Q: What are the two sequences?

A: The target is an aldolase from Alphaproteobacteria, possibly a single domain of it: MANMQDREKAFESKFALDEELKFKAEVRRNKLVGLWAAGLLGKADADAYAKEVVAADFEEAGHEDVVRKLRADFDAAGISQSDDDIRLKMLELLSEAVTQIQNG

The starting binder is a nanobody of 118 residues: QVKLEESGGGLVQAGGSLRLSCAASGSTSDIMVVGWFRQAPGKEREFVADIGWIVPRTYYADSVKGRFTIYRDNYKNTVYLQMNSLKPEDTAVYYCNAEGFTGGTDYWGQGTQVTVSS

Co-folded model of the target and the binder:
């Protein structure tokens, strides 16, 4: 819990003056989240599912639309993942997304 | 695997307008963001604007805000840059760029010249 909040604060501070880089990191994070979820869901076309997840995030504030979509899809498939499990994974994959941008 | 083709450059008088096009083909499913950079002679390449490939949020360099508009045709895999109120300082080669979701993967067009006469 504290680790998750600390990582979120570090991300926001790092990109406070560069909204475009923040946007790129969040879009890339959503694709990574979609690929992770597609694996759990057994999707035949993981890239197509990841695009659905990226498209679910319409709003700038928060990413709860993504959490709701994943929770609904997991529930329909009988996969046990809480909202907080999903939020933690999203923060883990945000760190990876930032690394990918910096290596680009 | 992604090919970018720019068009629409040319010569225009100060205060005029141009529209650049960037058509993407190939493995377009990897594209995260498409945008424009420009490079004037003797200067470093600089960011102009970009737009998200799936969710079309837009970002602009301060020097072009209010004059340039980036937008996407949902059906043609094409991104446009509408450039209004052009200034001689906008004279540059304009390059289309696509950033992929895979790290370290960038795709660049060949560039199109924009020349703004005073």

Q: Where does the nanobody sit?

A: On a mostly helical surface. With each chain numbered sequentially, the binder's CDR1 lies against target F23, K24, V27 and R28. CDR2 covers target E19, F23, K51, V54 and A55, and framework F47 touches target E20. CDR3 meets target K24, R28 and K31, with binder E99 forming a salt bridge to K24. All structures and outcomes here come from computation, not from laboratory measurement. Each step modifies the template, meaning the best design so far.

Q: The first change is T105→G in CDR3, where the threonine has no lasting contact with the target. What happens?

A: Predicted binding is essentially unchanged, and the template stays. The glycine makes no steady contact either, so this side chain seems to matter little.

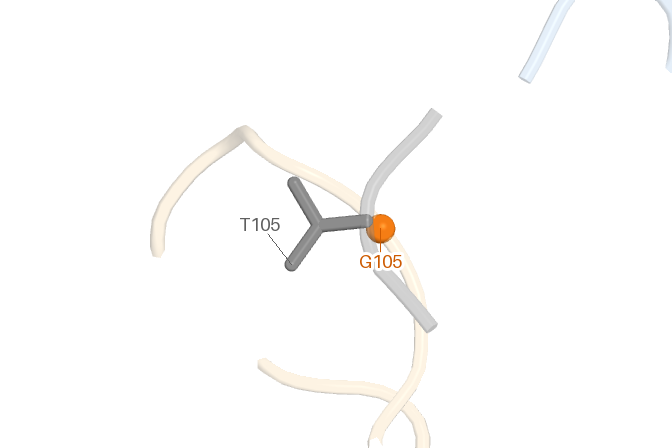
Binder T105→G, with the old side chain gray and the new one orange; target residues, blue in these close-ups, are too distant to appear here. These views use one predicted model apiece and draw its polar contacts as dashes; only those that persist from model to model count as bonds in the text.

Q: Next door, binder G104 grazes the target's Q100 and G104. What about G104→F?

A: The calculation disfavors it, and it is dropped. No reliable pose emerges. The loop may lack room for a ring here, or may need glycine's flexibility.

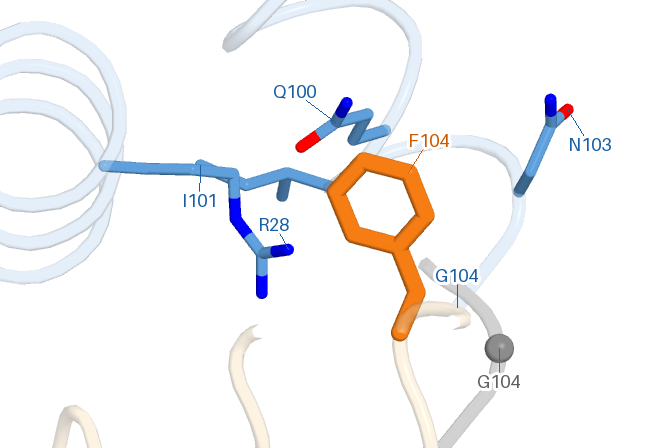
Binder G104→F laid onto the template's pose, near target R28, Q100 and G104.

Q: In CDR2, D50 sits near the like-charged target E20, R57 rests on target F23, and Y59 on target E19 and F23. How do D50→R, R57→V and Y59→K fare together?

A: Predicted binding is weaker, so the template is kept. Positive charges near target E19 and E20 look complementary, yet the complex cannot be modelled with confidence. Lost packing around F23 could be responsible, but the three changes cannot be separated.

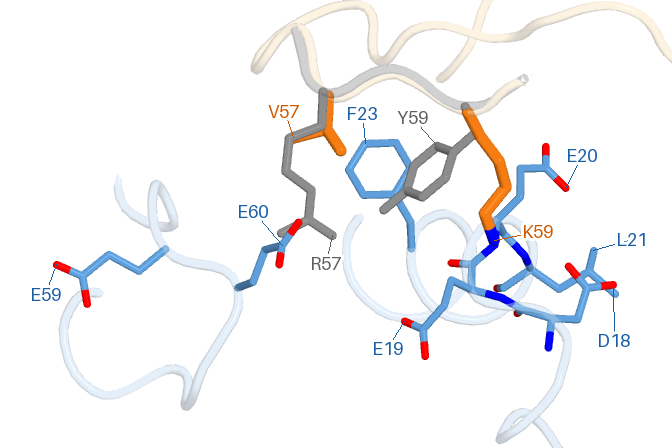
Binder Y59→K and R57→V laid onto the template's pose, beside target E19, E20 and F23.

Q: T102 in CDR3 only brushes target R28. What does T102→E do?

A: It makes no real difference to predicted binding and is not adopted. The glutamate skims target R28 and K31 without forming a salt bridge. Merely placing an opposite charge nearby appears to be insufficient.

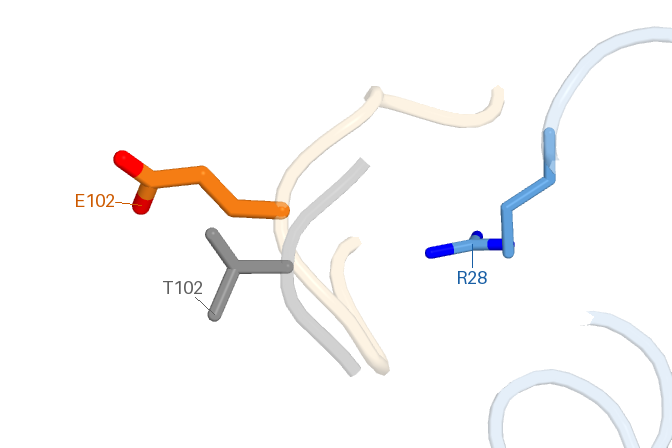
Binder T102→E near target R28.

Q: Also in CDR3, F101 packs against target K31, while D106 has no steady partner. What comes of F101→Y with D106→N?

A: The pair is favored by the calculation and enters the template. Y101 packs against target V27 as well as K31, and makes a backbone hydrogen bond to R28. N106 stays clear of the target, while binder R57 gains a hydrogen bond to the backbone of target E59. A better-seated loop may explain the gain, as might removing a negative charge, and neither change can take sole credit.

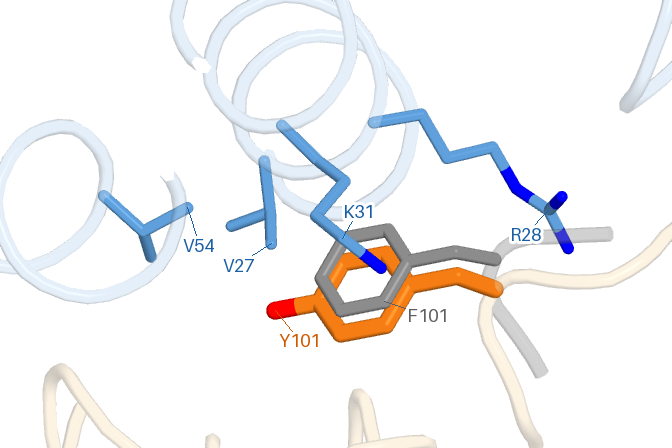
Binder F101→Y among target V27, R28, K31 and V54.

Q: M32 in CDR1 now lies across target K24, V27 and R28, and binder D50 presses on target E20. What about M32→Y with D50→G?

A: Predicted binding is greatly reduced, and both are discarded. There is no dependable pose to inspect. A rigid ring may fit poorly where flexible methionine follows the helix, and glycine removes the side chain beside E20. Either could contribute.

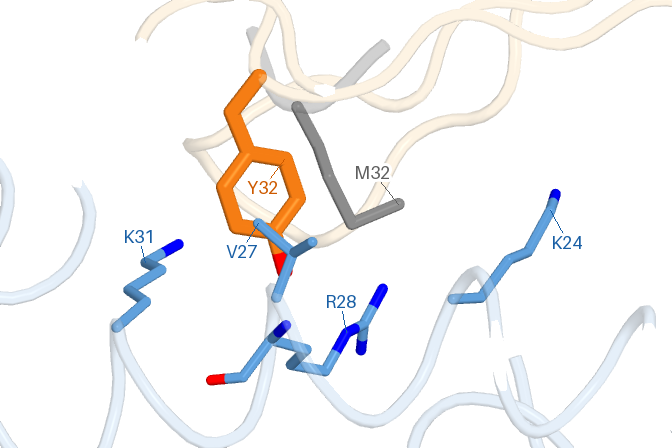
Binder M32→Y beside target K24, V27, R28 and K31.

Q: V33 in CDR1 packs against target K24, and G100 in CDR3 lightly touches target R28. How does the step with V33→D and G100→W go?

A: The calculation strongly disfavors it, leaving the template as it is. The binder again has no convincing placement. Aspartate could in principle pair with K24, but it puts a charge where a nonpolar group was packed, and tryptophan adds considerable bulk. Which matters more is unresolved.

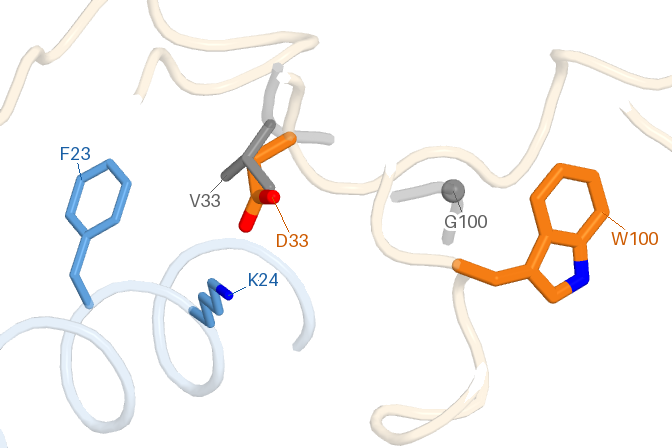
Binder V33→D and G100→W, with target F23 and K24.

Q: Binder D50 still packs against target E20, acid against acid. What does D50→N do alone?

A: Predicted binding is much weaker, so the aspartate stays. N50 touches target F23 instead, and binder F47 picks up E20. Binder M32 loses target K24, and Y101 loses target V27. Although asparagine removes the apparent repulsion, the aspartate may help hold the binder in register. The contacts do not reveal how.

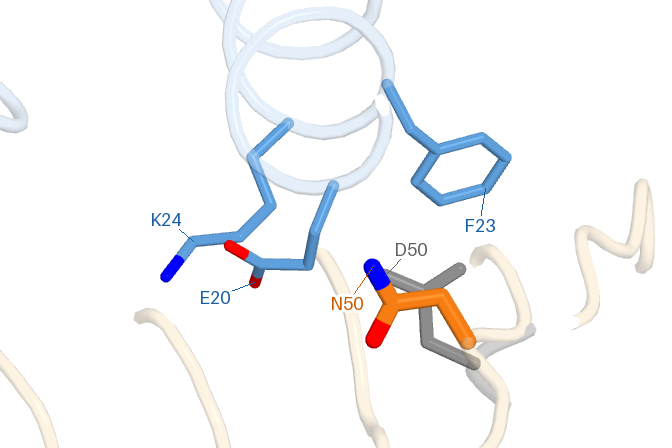
Binder D50→N, with the previous binder laid onto the new pose, near target E20, F23 and K24.

Q: G103 in CDR3 makes only glancing contact with target R28. What about G103→P?

A: Predicted binding is improved, and the proline joins the template. It packs against target Q100. Its ring offers a compact nonpolar surface and restricts the backbone, which probably steadies the loop in a suitable shape.

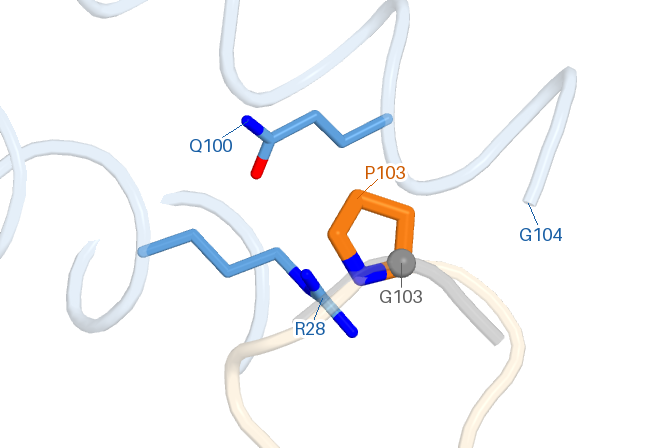
Binder G103→P near target R28, Q100 and G104.

Q: Binder Y101 packs against target V27 and K31 and has its backbone hydrogen bond to R28. What follows from the reversal Y101→F?

A: This is favored too, giving a new template that retains N106 and P103. Phenylalanine keeps the same contacts, so they do not explain the gain. The hydroxyl appears dispensable, and a plain ring may better suit V27 and the hydrocarbon stretch of K31. That also cautions against crediting tyrosine for the earlier improvement.

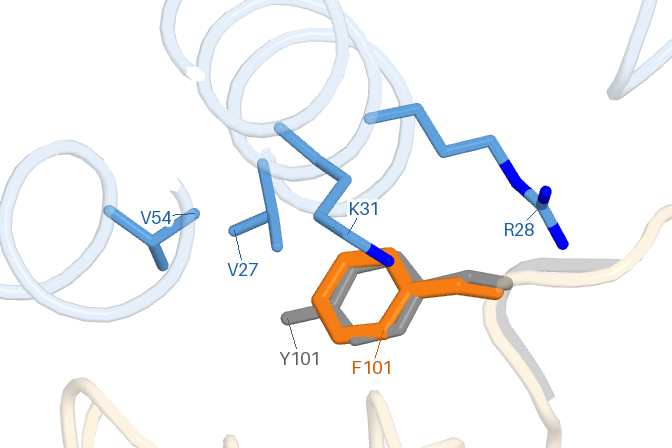
Binder Y101→F among target V27, R28, K31 and V54.

Q: Binder R57 now touches target F23 and E60 and hydrogen-bonds to the backbone of F58 and E59. Binder Y59 covers target E19, E20 and F23, and G100 has a backbone hydrogen bond to target R28. What about R57→K, Y59→H and G100→L?

A: Together they give stronger predicted binding, and all three are carried forward. K57 keeps only the F23 contact, H59 covers the same residues as the tyrosine, and L100 preserves the bond to R28. Elsewhere, binder D30 gains a salt bridge with target K31, and binder V55 packs against target V54. A small adjustment in overall fit may outweigh the lost hydrogen bonds, though no single change is isolated.

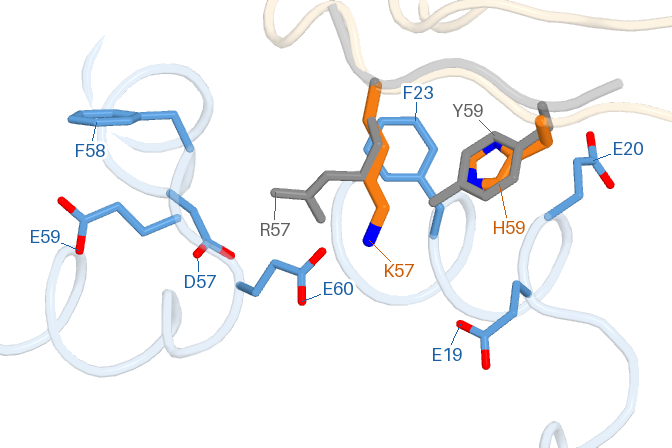
Binder Y59→H and R57→K near target E19, E20, F23 and the loop from D57 to E60.

Q: With binder D50 against target E20, K57 against target F23 and P103 against target Q100, what do D50→Y, K57→R and P103→T do?

A: Predicted binding falls sharply, and the template is retained. The binder shifts. Y50 packs against target E20, F23 and K24 and hydrogen-bonds to K24, R57 reaches target D57 and F58, and T103 has no steady contact.

Other contacts form, including binder F37 with target E20, but binder D62 approaches the like-charged target E19. Binder S29 loses its backbone hydrogen bond to target K51, D30 its bridge to K31, and M32 its packing on K24. The new contacts apparently cannot make up for dislodging CDR1.

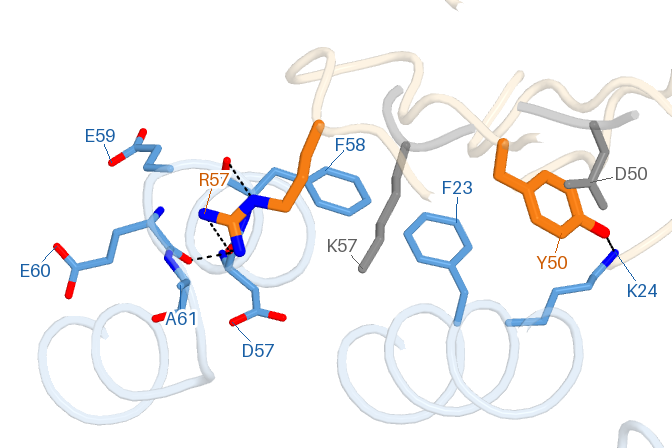
Binder K57→R and D50→Y, with target F23, K24, D57 and F58.

Q: What about P103→S alone, replacing the proline that rests on target Q100?

A: It is heavily disfavored by the calculation, so proline remains. Serine makes no lasting contact, and binder V55 loses target V54. Since glycine also does less well here, proline's packing and rigidity are the likely advantages.

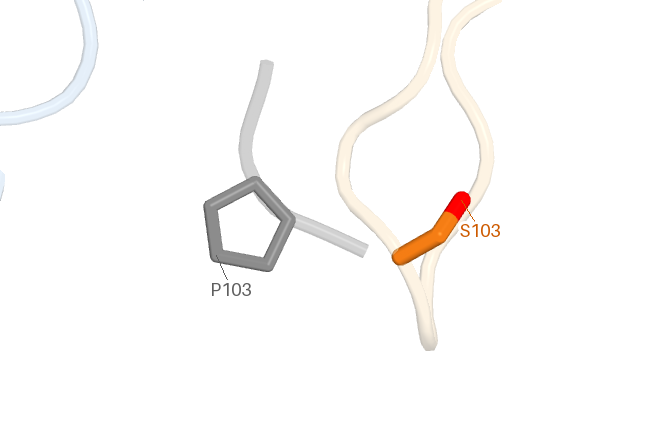
Binder P103→S, with the previous binder laid onto the new pose and no target residue near enough to draw.

Q: Binder H59 spans target E19, E20 and F23. How does H59→K fare?

A: Much weaker binding is predicted, and histidine is kept. K59 touches only F23 and pairs with neither glutamate. Binder D50 moves from target E20 to F23, and V55 loses target V54, although K57 gains a salt bridge and hydrogen bond with target D57. Both tyrosine and histidine cover this patch, suggesting that a flat ring serves it better than a flexible positive chain.

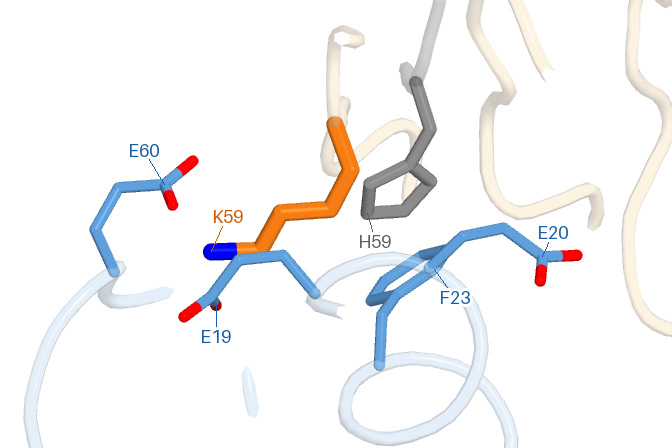
Binder H59→K beside target E19, E20, F23 and E60.

Q: D30 in CDR1 has its salt bridge to target K31, and I54 in CDR2 nestles against target K51, V54 and A55. What results from D30→Y with I54→Y?

A: A large reduction in predicted binding, so neither is kept. No trustworthy pose is found. One change removes a charge pair and the other may crowd a snug nonpolar contact, but their shares of the loss are unknown.

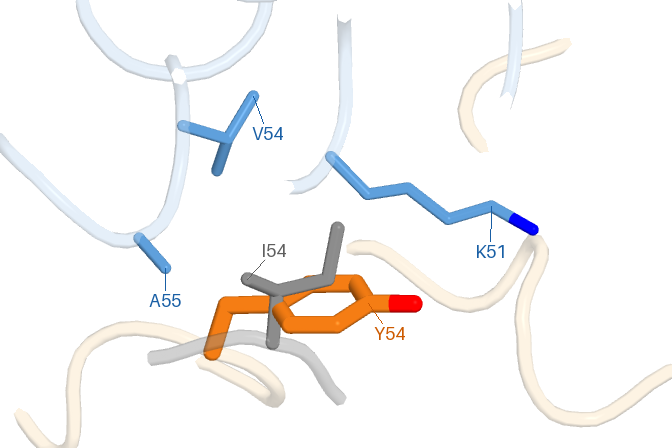
Binder I54→Y beside target K51, V54 and A55.

Q: V55 in CDR2 packs against target V54, A55 and F58. What does V55→A do?

A: Predicted binding is reduced, and valine stays. Alanine only grazes target V54, A55 and D57, and binder H59 loses target E19. The shorter side chain probably leaves this nonpolar patch underfilled.

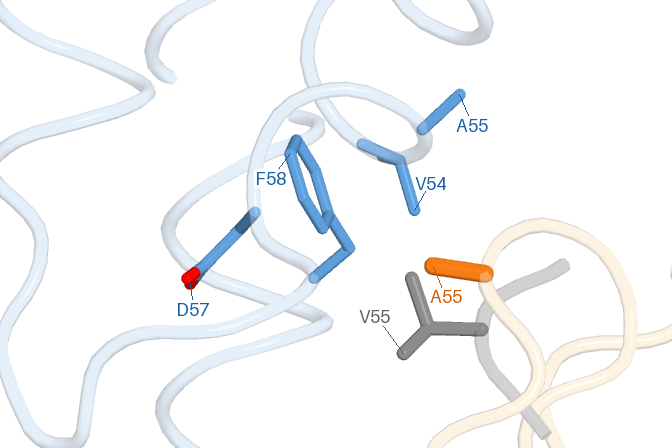
Binder V55→A near target V54, A55, D57 and F58.

Q: Which design is best overall?

A: The template carrying R57→K, Y59→H, G100→L, G103→P and D106→N, with position 101 back at phenylalanine. Its interface is modelled confidently, and its predicted binding is far stronger than the starting design's.

Its sequence is: QVKLEESGGGLVQAGGSLRLSCAASGSTSDIMVVGWFRQAPGKEREFVADIGWIVPKTHYADSVKGRFTIYRDNYKNTVYLQMNSLKPEDTAVYYCNAELFTPGTNYWGQGTQVTVSS

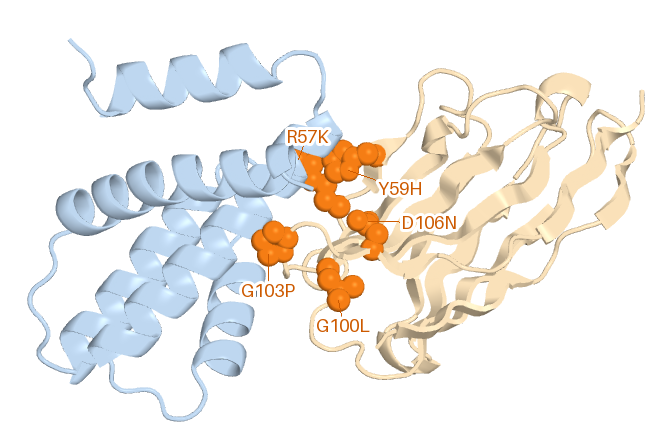
The final complex, with the target pale blue, the binder pale orange and the side chains that differ from the start as orange spheres.

Q: What does this target want from a binder?

A: The predictions favor close packing along the target helix from E19 to K31. Binder M32 and V33 supply nonpolar side chains around target K24, F101 sets a plain ring against V27 and K31, and H59 lays a ring across E19, E20 and F23, with K57 also on F23. Acidic binder D30 and E99 pair with target K31 and with K24 and R28, respectively, while binder L100 and F101 make backbone hydrogen bonds to R28.

On the flanks, branched nonpolar residues at binder 54 and 55 cover target V54 and A55, and proline at 103 meets target Q100. Aspartate is preferred at binder 50 despite the neighboring target E20.

The calculations argue against asparagine at binder 50, alanine at 55, lysine at 59, serine at 103 and phenylalanine at 104. Large rings at 30, 32, 50, 54 and 100 are also suspect, though they appear only alongside other changes. Throughout, the predictions favor preserving the fit over adding a charge simply because an opposite one lies nearby.